The surface that this binder covers is one face of a helix on the target, rich in small side chains, together with the loop that follows it. The target is the putative glyoxalase superfamily protein PhnB from Actinocorallia, and the binder is a nanobody, a single antibody domain that makes most of its contacts through three loops, CDR1 to CDR3. Structures and binding effects here were all computed, none measured; they are plausible, but they remain predictions.

Target sequence: MSKPSIYPVVPYRDVAGAIAFLCEALGFAPHLVVKDPAGRVQHAELALDDGAGGLVMPIESADPAPMWLIVRVADLDGHHARAVAAGARVLHEPRATGYGGRDYTVVDPAGHHWTVSTYDPYAPVS
Starting nanobody: QVQLVESGGGLVQAGGSLRLSCAASGRTLSEFTVGWFRQAPGKERDIVAAIVISSGSTYYADSVKGRFTISRDNAKNTVYLQMNSLKPEDTAVYYCNATLSKSYSGQRESSWGQGTQVTVSS

Folding the sequences together gives this model.
Amino acid sequence: MSKPSIYPVVPYRDVAGAIAFLCEALGFAPHLVVKDPAGRVQHAELALDDGAGGLVMPIESADPAPMWLIVRVADLDGHHARAVAAGARVLHEPRATGYGGRDYTVVDPAGHHWTVSTYDPYAPVS
Amino acid sequence: QVQLVESGGGLVQAGGSLRLSCAASGRTLSEFTVGWFRQAPGKERDIVAAIVISSGSTYYADSVKGRFTISRDNAKNTVYLQMNSLKPEDTAVYYCNATLSKSYSGQRESSWGQGTQVTVSS
Repeated sequence: MSKPSIYPVVPYRDVAGAIAFLCEALGFAPHLVVKDPAGRVQHAELALDDGAGGLVMPIESADPAPMWLIVRVADLDGHHARAVAAGARVLHEPRATGYGGRDYTVVDPAGHHWTVSTYDPYAPVS
Repeated sequence: QVQLVESGGGLVQAGGSLRLSCAASGRTLSEFTVGWFRQAPGKERDIVAAIVISSGSTYYADSVKGRFTISRDNAKNTVYLQMNSLKPEDTAVYYCNATLSKSYSGQRESSWGQGTQVTVSS
């Protein structure tokens, strides 16, 4: 699989809390987290271990603007069960889309939207 | 309001089994997703397994796949965690959580149990 050309930088007022939420609720794992001696996060890269190599980069921002991201997962129903149990705000239950696959959407504590999907934009159109 | 009571923890030898129970009262769990979490001393609370009560869909953390099974008994308003092939690394306080599966308006009802200790000796 080729490596992605785009790595979203996602702004948060509380980066440490965001990393905890993204990992626990949305299944991200730290690829790299760099902290200063006081424990403040200086740089973070989180992976969703789907074999494609995508990363997101939470950063500190005093006034984070909302983003909408789509992430692809193999086990949508398991991902959804985990997210709800971890306290994620789910906008709708997993559902089929009109263009293939299934998805659901989470709003994180900073107001960013995460659409979690099985849709593969590179799959042949049927 | 849903109230949750965990039970079934205890001391067990490595390789042994325990079954944890999360009994709910006040409301039925039918609209809820139930999760089991654990917290070892000095560590953050981690999700172990979850079940969407209405659909039966389940989630397992990689560290417990194949060893733990989450299940429901809707008649008893209870969720179970069957823990087999226990390892010392599974030692923790285990908590259940019930969270409304649908929160479209931002209203989220979530309740935690008191926790039950699981200790696995080598």

Residues are numbered sequentially along each chain, not by an antibody scheme. On the target, the helix offered Asp77, Gly78, Ala81, Arg82, Val84 and Ala85, and the loop ran from Gly87 to Glu93. In the starting model, the nanobody's Thr33 (CDR1), Ala50 and Val52 (CDR2) and Thr99 (CDR3) lay over the small helix residues, with framework residues Phe37 and Ile47 alongside. Tyr59 (CDR2) covered Gly78 and Arg82, while Lys102, Tyr104 and Arg108 (CDR3) reached the loop. Each mutant below was built on the running best, which at first was this starting design.

The first mutant carried Ser101Thr, in CDR3. Ser101 sat at the edge of the interface, only grazing the target's Val84 and Glu93. Predicted binding was greatly improved, and the mutant became the running best. Thr101 still made only light contacts, now including the target's His80. The extra methyl group may have helped fill this edge, but such slight contacts do not explain so large a gain.

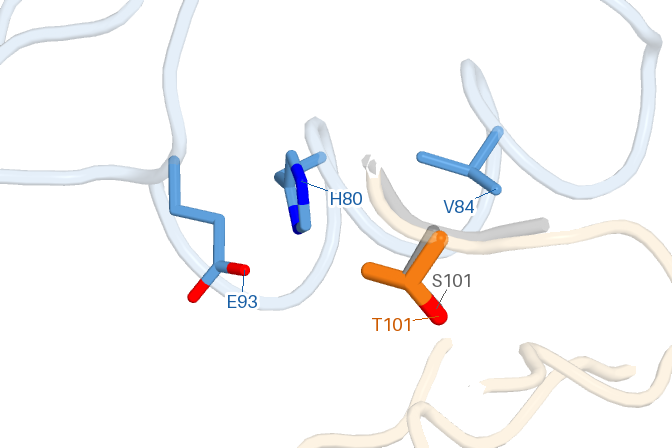
Ser101Thr in close-up, with the old side chain in gray, the new one in orange and the target's His80, Val84 and Glu93 in blue. These views use one predicted model apiece and draw its polar contacts as dashes; the discussion ignores those that don't recur across predictions.

The neighboring residue was edited next, as Lys102Arg. Lys102 lay against the target's Glu93, a pairing of opposite charges. Predicted binding was greatly reduced, and the running best stayed as it was. Arg102 made only glancing contact with Glu93. Both side chains are positively charged, so charge alone was probably not enough here; the larger arginine head group seems to have suited the spot less well.

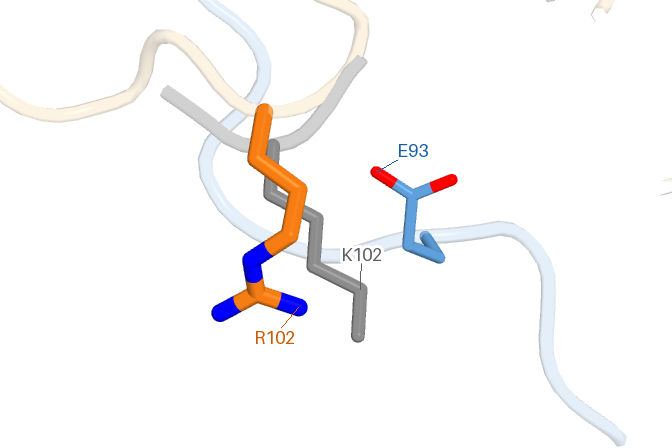
Lys102Arg in close-up, beside the target's Glu93.

Tyr59Val/Ser103Gly joined an edit in CDR2 to one in CDR3. Tyr59 covered the target's Gly78 and Arg82 and hydrogen-bonded to Arg82, while the side chain of Ser103 hydrogen-bonded to the backbone of Val90. Predicted binding was greatly reduced, and the mutant was set aside. The model gave it no reliable placement on the target, so there were no new contacts to read. Valine has neither the ring nor the hydroxyl of tyrosine, and glycine has no side chain to hydrogen-bond, but the pair does not show which loss mattered more.

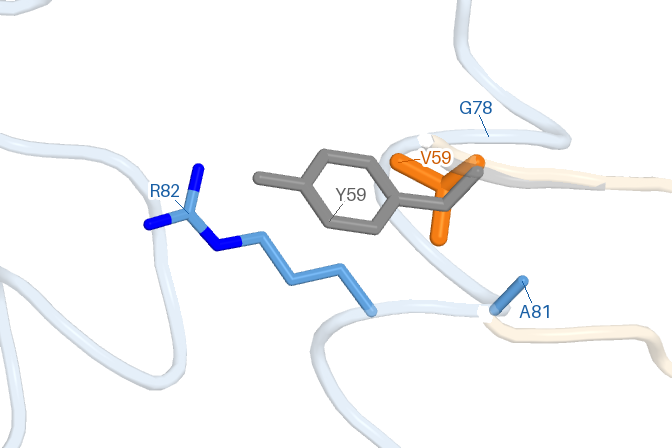
Tyr59Val laid onto the earlier design's pose, near the target's Gly78, Ala81 and Arg82.

Tyr104Thr replaced a large aromatic residue in CDR3 with a small polar one. Tyr104 rested on the target's Leu91. Predicted binding was essentially unchanged, and the running best was kept. Thr104 had no lasting contact with the target, which suggests that the tyrosine's contact with Leu91 contributed little in this background.

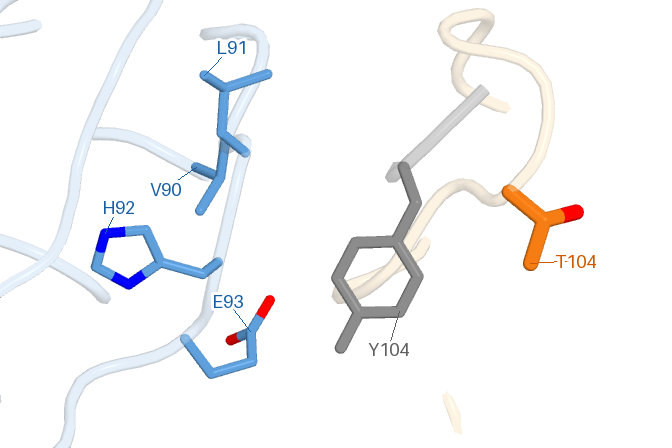
Tyr104Thr in close-up, with the target's Val90, Leu91, His92 and Glu93.

Position 104 was edited again in Val52Leu/Tyr104Leu. Val52, in CDR2, packed against the target's Ala81, and Tyr104 again lay on Leu91. Predicted binding was greatly reduced, and the edits were not carried forward. The mutant had no dependable modelled pose. Leucine is larger than valine and may have crowded the helix at position 52, but Leu104 could also have contributed, since the two edits were not separated.

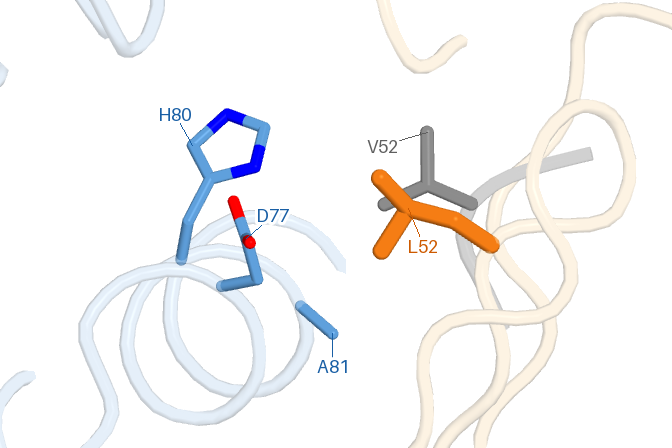
Val52Leu in close-up, facing the target's Asp77, His80 and Ala81.

Ser57Arg placed a long, positively charged side chain in CDR2, where Ser57 had rested against the target's Asp77. On charge alone, arginine might look attractive beside an aspartate. Predicted binding was nevertheless greatly reduced, and the running best stood. The mutant could not be placed with confidence, so no salt bridge can be claimed. The likeliest reason is size: a spot that held a serine may have had little room for an arginine.

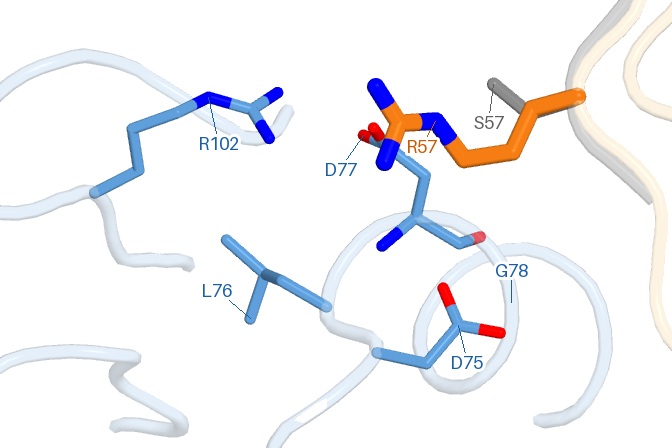
Ser57Arg laid onto the earlier design's pose, near the target's Asp77 and Gly78.

Arg108Gly removed a whole side chain from CDR3. That of Arg108 hydrogen-bonded to the target's backbone at Val84, Gly87 and Ala88. Predicted binding was reduced, and the edit was dropped. Gly108 only brushed Gly87. Elsewhere, Thr33 gained contact with Ala81, and Asn97 gained a hydrogen bond to the backbone of Ala85, but these did not make up the difference. Losing the arginine's hydrogen bonds is the probable cause.

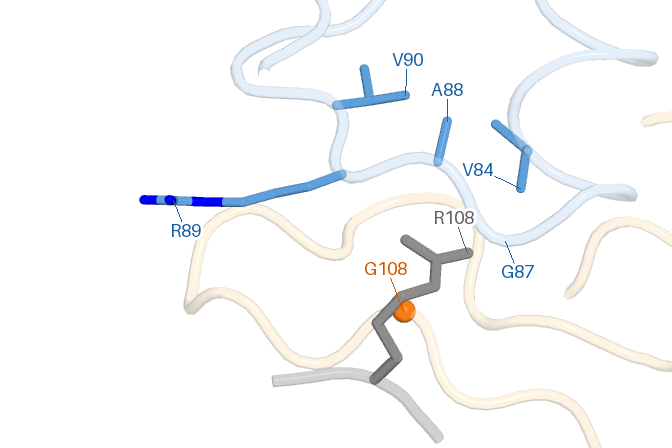
Arg108Gly in close-up, with the target's Val84, Gly87 and Ala88.

Thr33Val, in CDR1, exchanged a hydroxyl for a methyl group at nearly constant size. Thr33 lay on the target's Val84 and Ala85. Predicted binding was reduced, and the running best did not change. Yet Val33 kept both contacts and added Ala81, so the local contacts do not explain the result. The mutant also lost the packing of Lys102 on Glu93, some distance away, which may account for part of it.

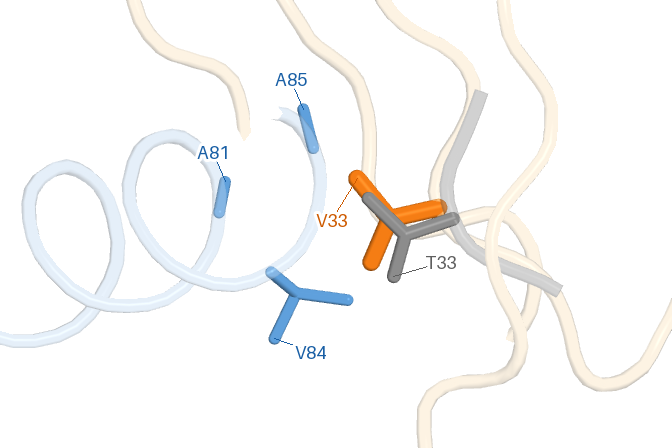
Thr33Val in close-up, over the target's Ala81, Val84 and Ala85.

Phe32Tyr/Tyr59Phe moved a hydroxyl onto one ring and off another. Phe32, in CDR1, had no lasting contact with the target; Tyr59 packed on Gly78 and Arg82 and hydrogen-bonded to Arg82. Predicted binding was improved, and this mutant became the running best. Tyr32 still made no steady contact, while Phe59 kept the packing and gave up the hydrogen bond. That bond was evidently dispensable in the model, perhaps because the ring's packing mattered more, but the gain belongs to the pair.

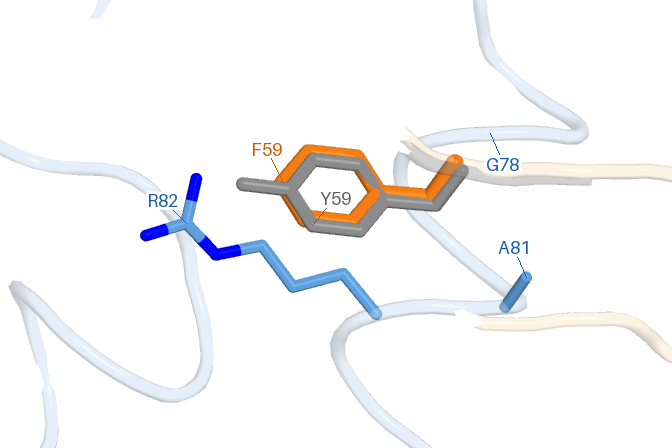
Tyr59Phe in close-up, against the target's Gly78, Ala81 and Arg82.

Asn97His/Thr99Val changed two CDR3 residues facing the end of the helix. Asn97 only skimmed the target's Ala85, and Thr99 packed on Val84. Predicted binding was improved again, and both edits were carried forward. The side chain of His97 hydrogen-bonded to the backbone of Ala85, and Val99 packed on both Val84 and Ala85. A nonpolar side chain suits these nonpolar neighbors, though the gain cannot be divided between the two edits.

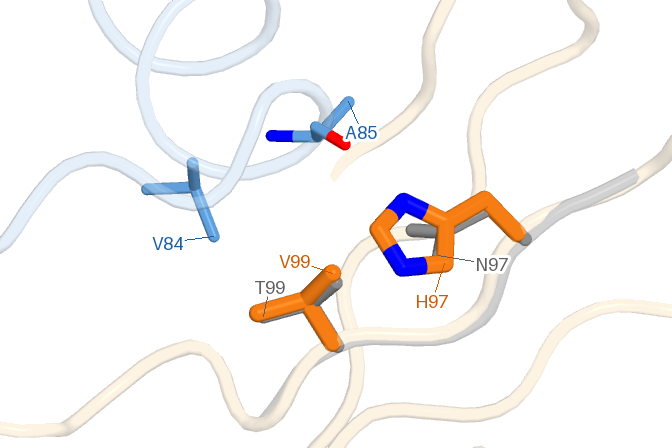
Asn97His and Thr99Val in close-up, with the target's Val84 and Ala85.

Ala50Ile/Thr58Ser returned to CDR2. Ala50 sat against the target's Ala81, and Thr58 lightly touched Asp75, Gly78 and Ala81. Predicted binding was greatly reduced, and the running best was retained. No trustworthy pose emerged. Isoleucine is much bulkier than alanine and may have been too large for this close approach, although the part played by Ser58 is unknown.

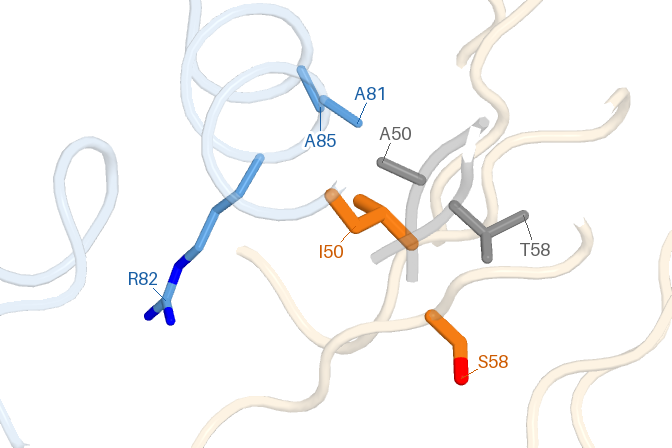
Ala50Ile and Thr58Ser in close-up, near the target's Ala81, Arg82 and Ala85.

Arg108Gly was then tried again, in the new background. Here the side chain of Arg108 hydrogen-bonded to the backbone of Gly87 alone. Predicted binding was about the same this time, and the running best kept its arginine. Gly108 made no steady contact. With fewer hydrogen bonds to lose, the edit may simply have cost less than before.

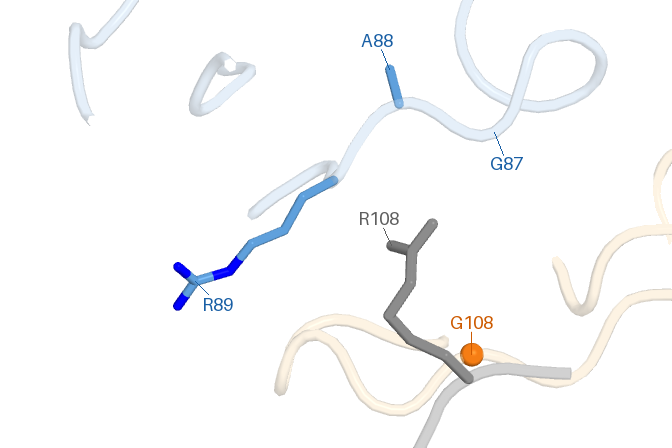
Arg108Gly in the newer background, with the target's Gly87, Ala88 and Arg89.

Thr101Arg/Tyr104Phe added a positive charge beside Lys102 and removed a hydroxyl nearby. Thr101 grazed the target's His80, Val84 and Glu93, and Tyr104 packed on Leu91 and His92. Predicted binding was greatly reduced, and neither edit was kept. Arg101 did form a salt bridge with Glu93, but Lys102 lost both its packing and its own salt bridge there, and Phe104 held no steady contact. The two positive side chains probably competed for one glutamate, so one salt bridge replaced another.

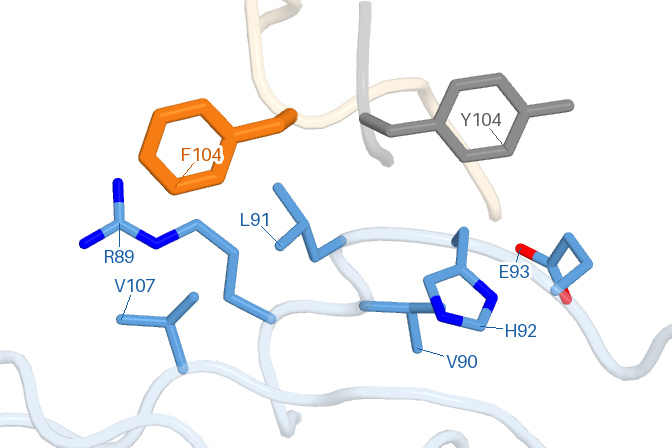
Tyr104Phe in close-up, among target residues including Leu91, His92 and Glu93.

Phe59Leu tested position 59 by itself. Phe59 covered the target's Gly78 and Arg82. Predicted binding was greatly reduced, and the running best remained. The mutant had no reliable pose. Leucine is nonpolar too, so greasiness alone was apparently insufficient; the flat aromatic ring seems to have been what counted.

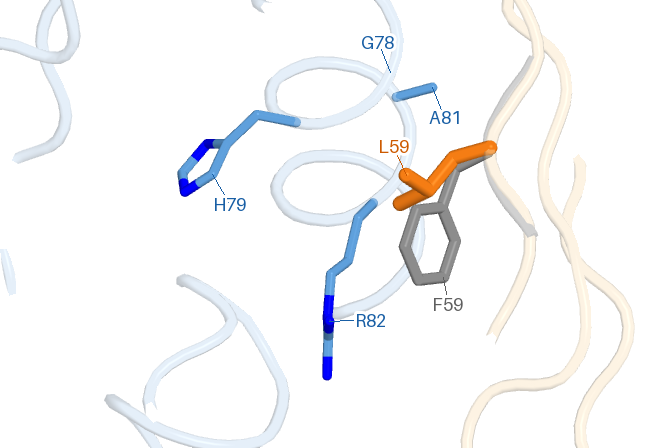
Phe59Leu laid onto the earlier design's pose, near the target's Gly78, Ala81 and Arg82.

Thr101Phe/Tyr104Gly shifted an aromatic ring from one CDR3 position to another. Thr101 made its usual light contacts with His80, Val84 and Glu93, and Tyr104 packed on Leu91 and His92. Predicted binding was reduced, and the edits were rejected. Phe101 packed on the target's Arg89 and Val90, but Gly104 touched nothing steadily, and Lys102 again lost its packing and salt bridge with Glu93. New packing by a large ring apparently did not repay that loss.

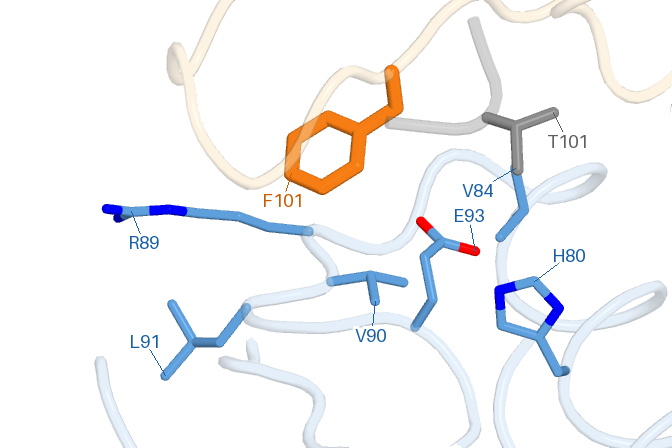
Thr101Phe in close-up, with target residues including Arg89, Val90 and Glu93.

The overall best was therefore the mutant that added Asn97His/Thr99Val to Ser101Thr and Phe32Tyr/Tyr59Phe. Its predicted binding was far better than that of the starting design.

Final nanobody: QVQLVESGGGLVQAGGSLRLSCAASGRTLSEYTVGWFRQAPGKERDIVAAIVISSGSTFYADSVKGRFTISRDNAKNTVYLQMNSLKPEDTAVYYCHAVLTKSYSGQRESSWGQGTQVTVSS

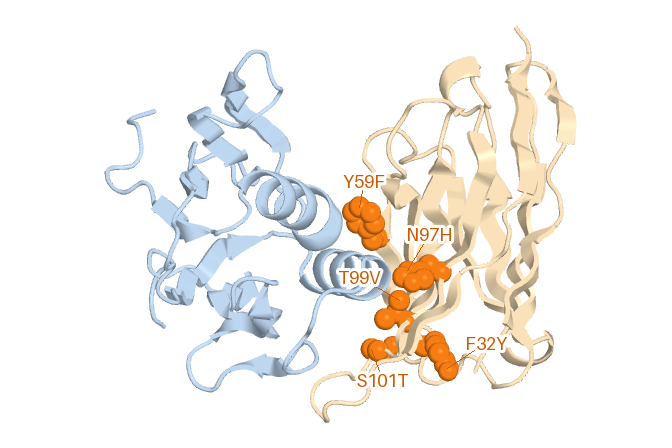
The whole final complex, with the target in pale blue, the nanobody in pale orange and the side chains that differ from the start as orange spheres.

For this target, the predictions favor a close, mostly nonpolar fit over the helix, anchored by one positive charge at the loop. Position 59 wants an aromatic ring over Gly78 and Arg82: phenylalanine served well, leucine alone failed badly, and valine failed in a pair. Facing Ala81, the small Ala50 and Val52 are best left alone, since the mutants with larger side chains there fared much worse, though each carried a second edit. Ser57 should stay small, even with Asp77 close by. Thr33 is preferred to valine, for reasons the contacts leave unclear.

In CDR3, Val99 and His97 suit Val84 and Ala85 as a pair. Lys102 should remain lysine, with its hold on Glu93 undisturbed; threonine at 101 is favored, while arginine or phenylalanine there, each tested with a change at 104, went with the loss of that hold. Tyr104 tolerated threonine, so its contact looks helpful at most. Arg108 is a modest asset whose value depended on the background. Above all, the predictions advise against adding bulk where the nanobody meets the helix closely, and against trading an established contact for a new one nearby.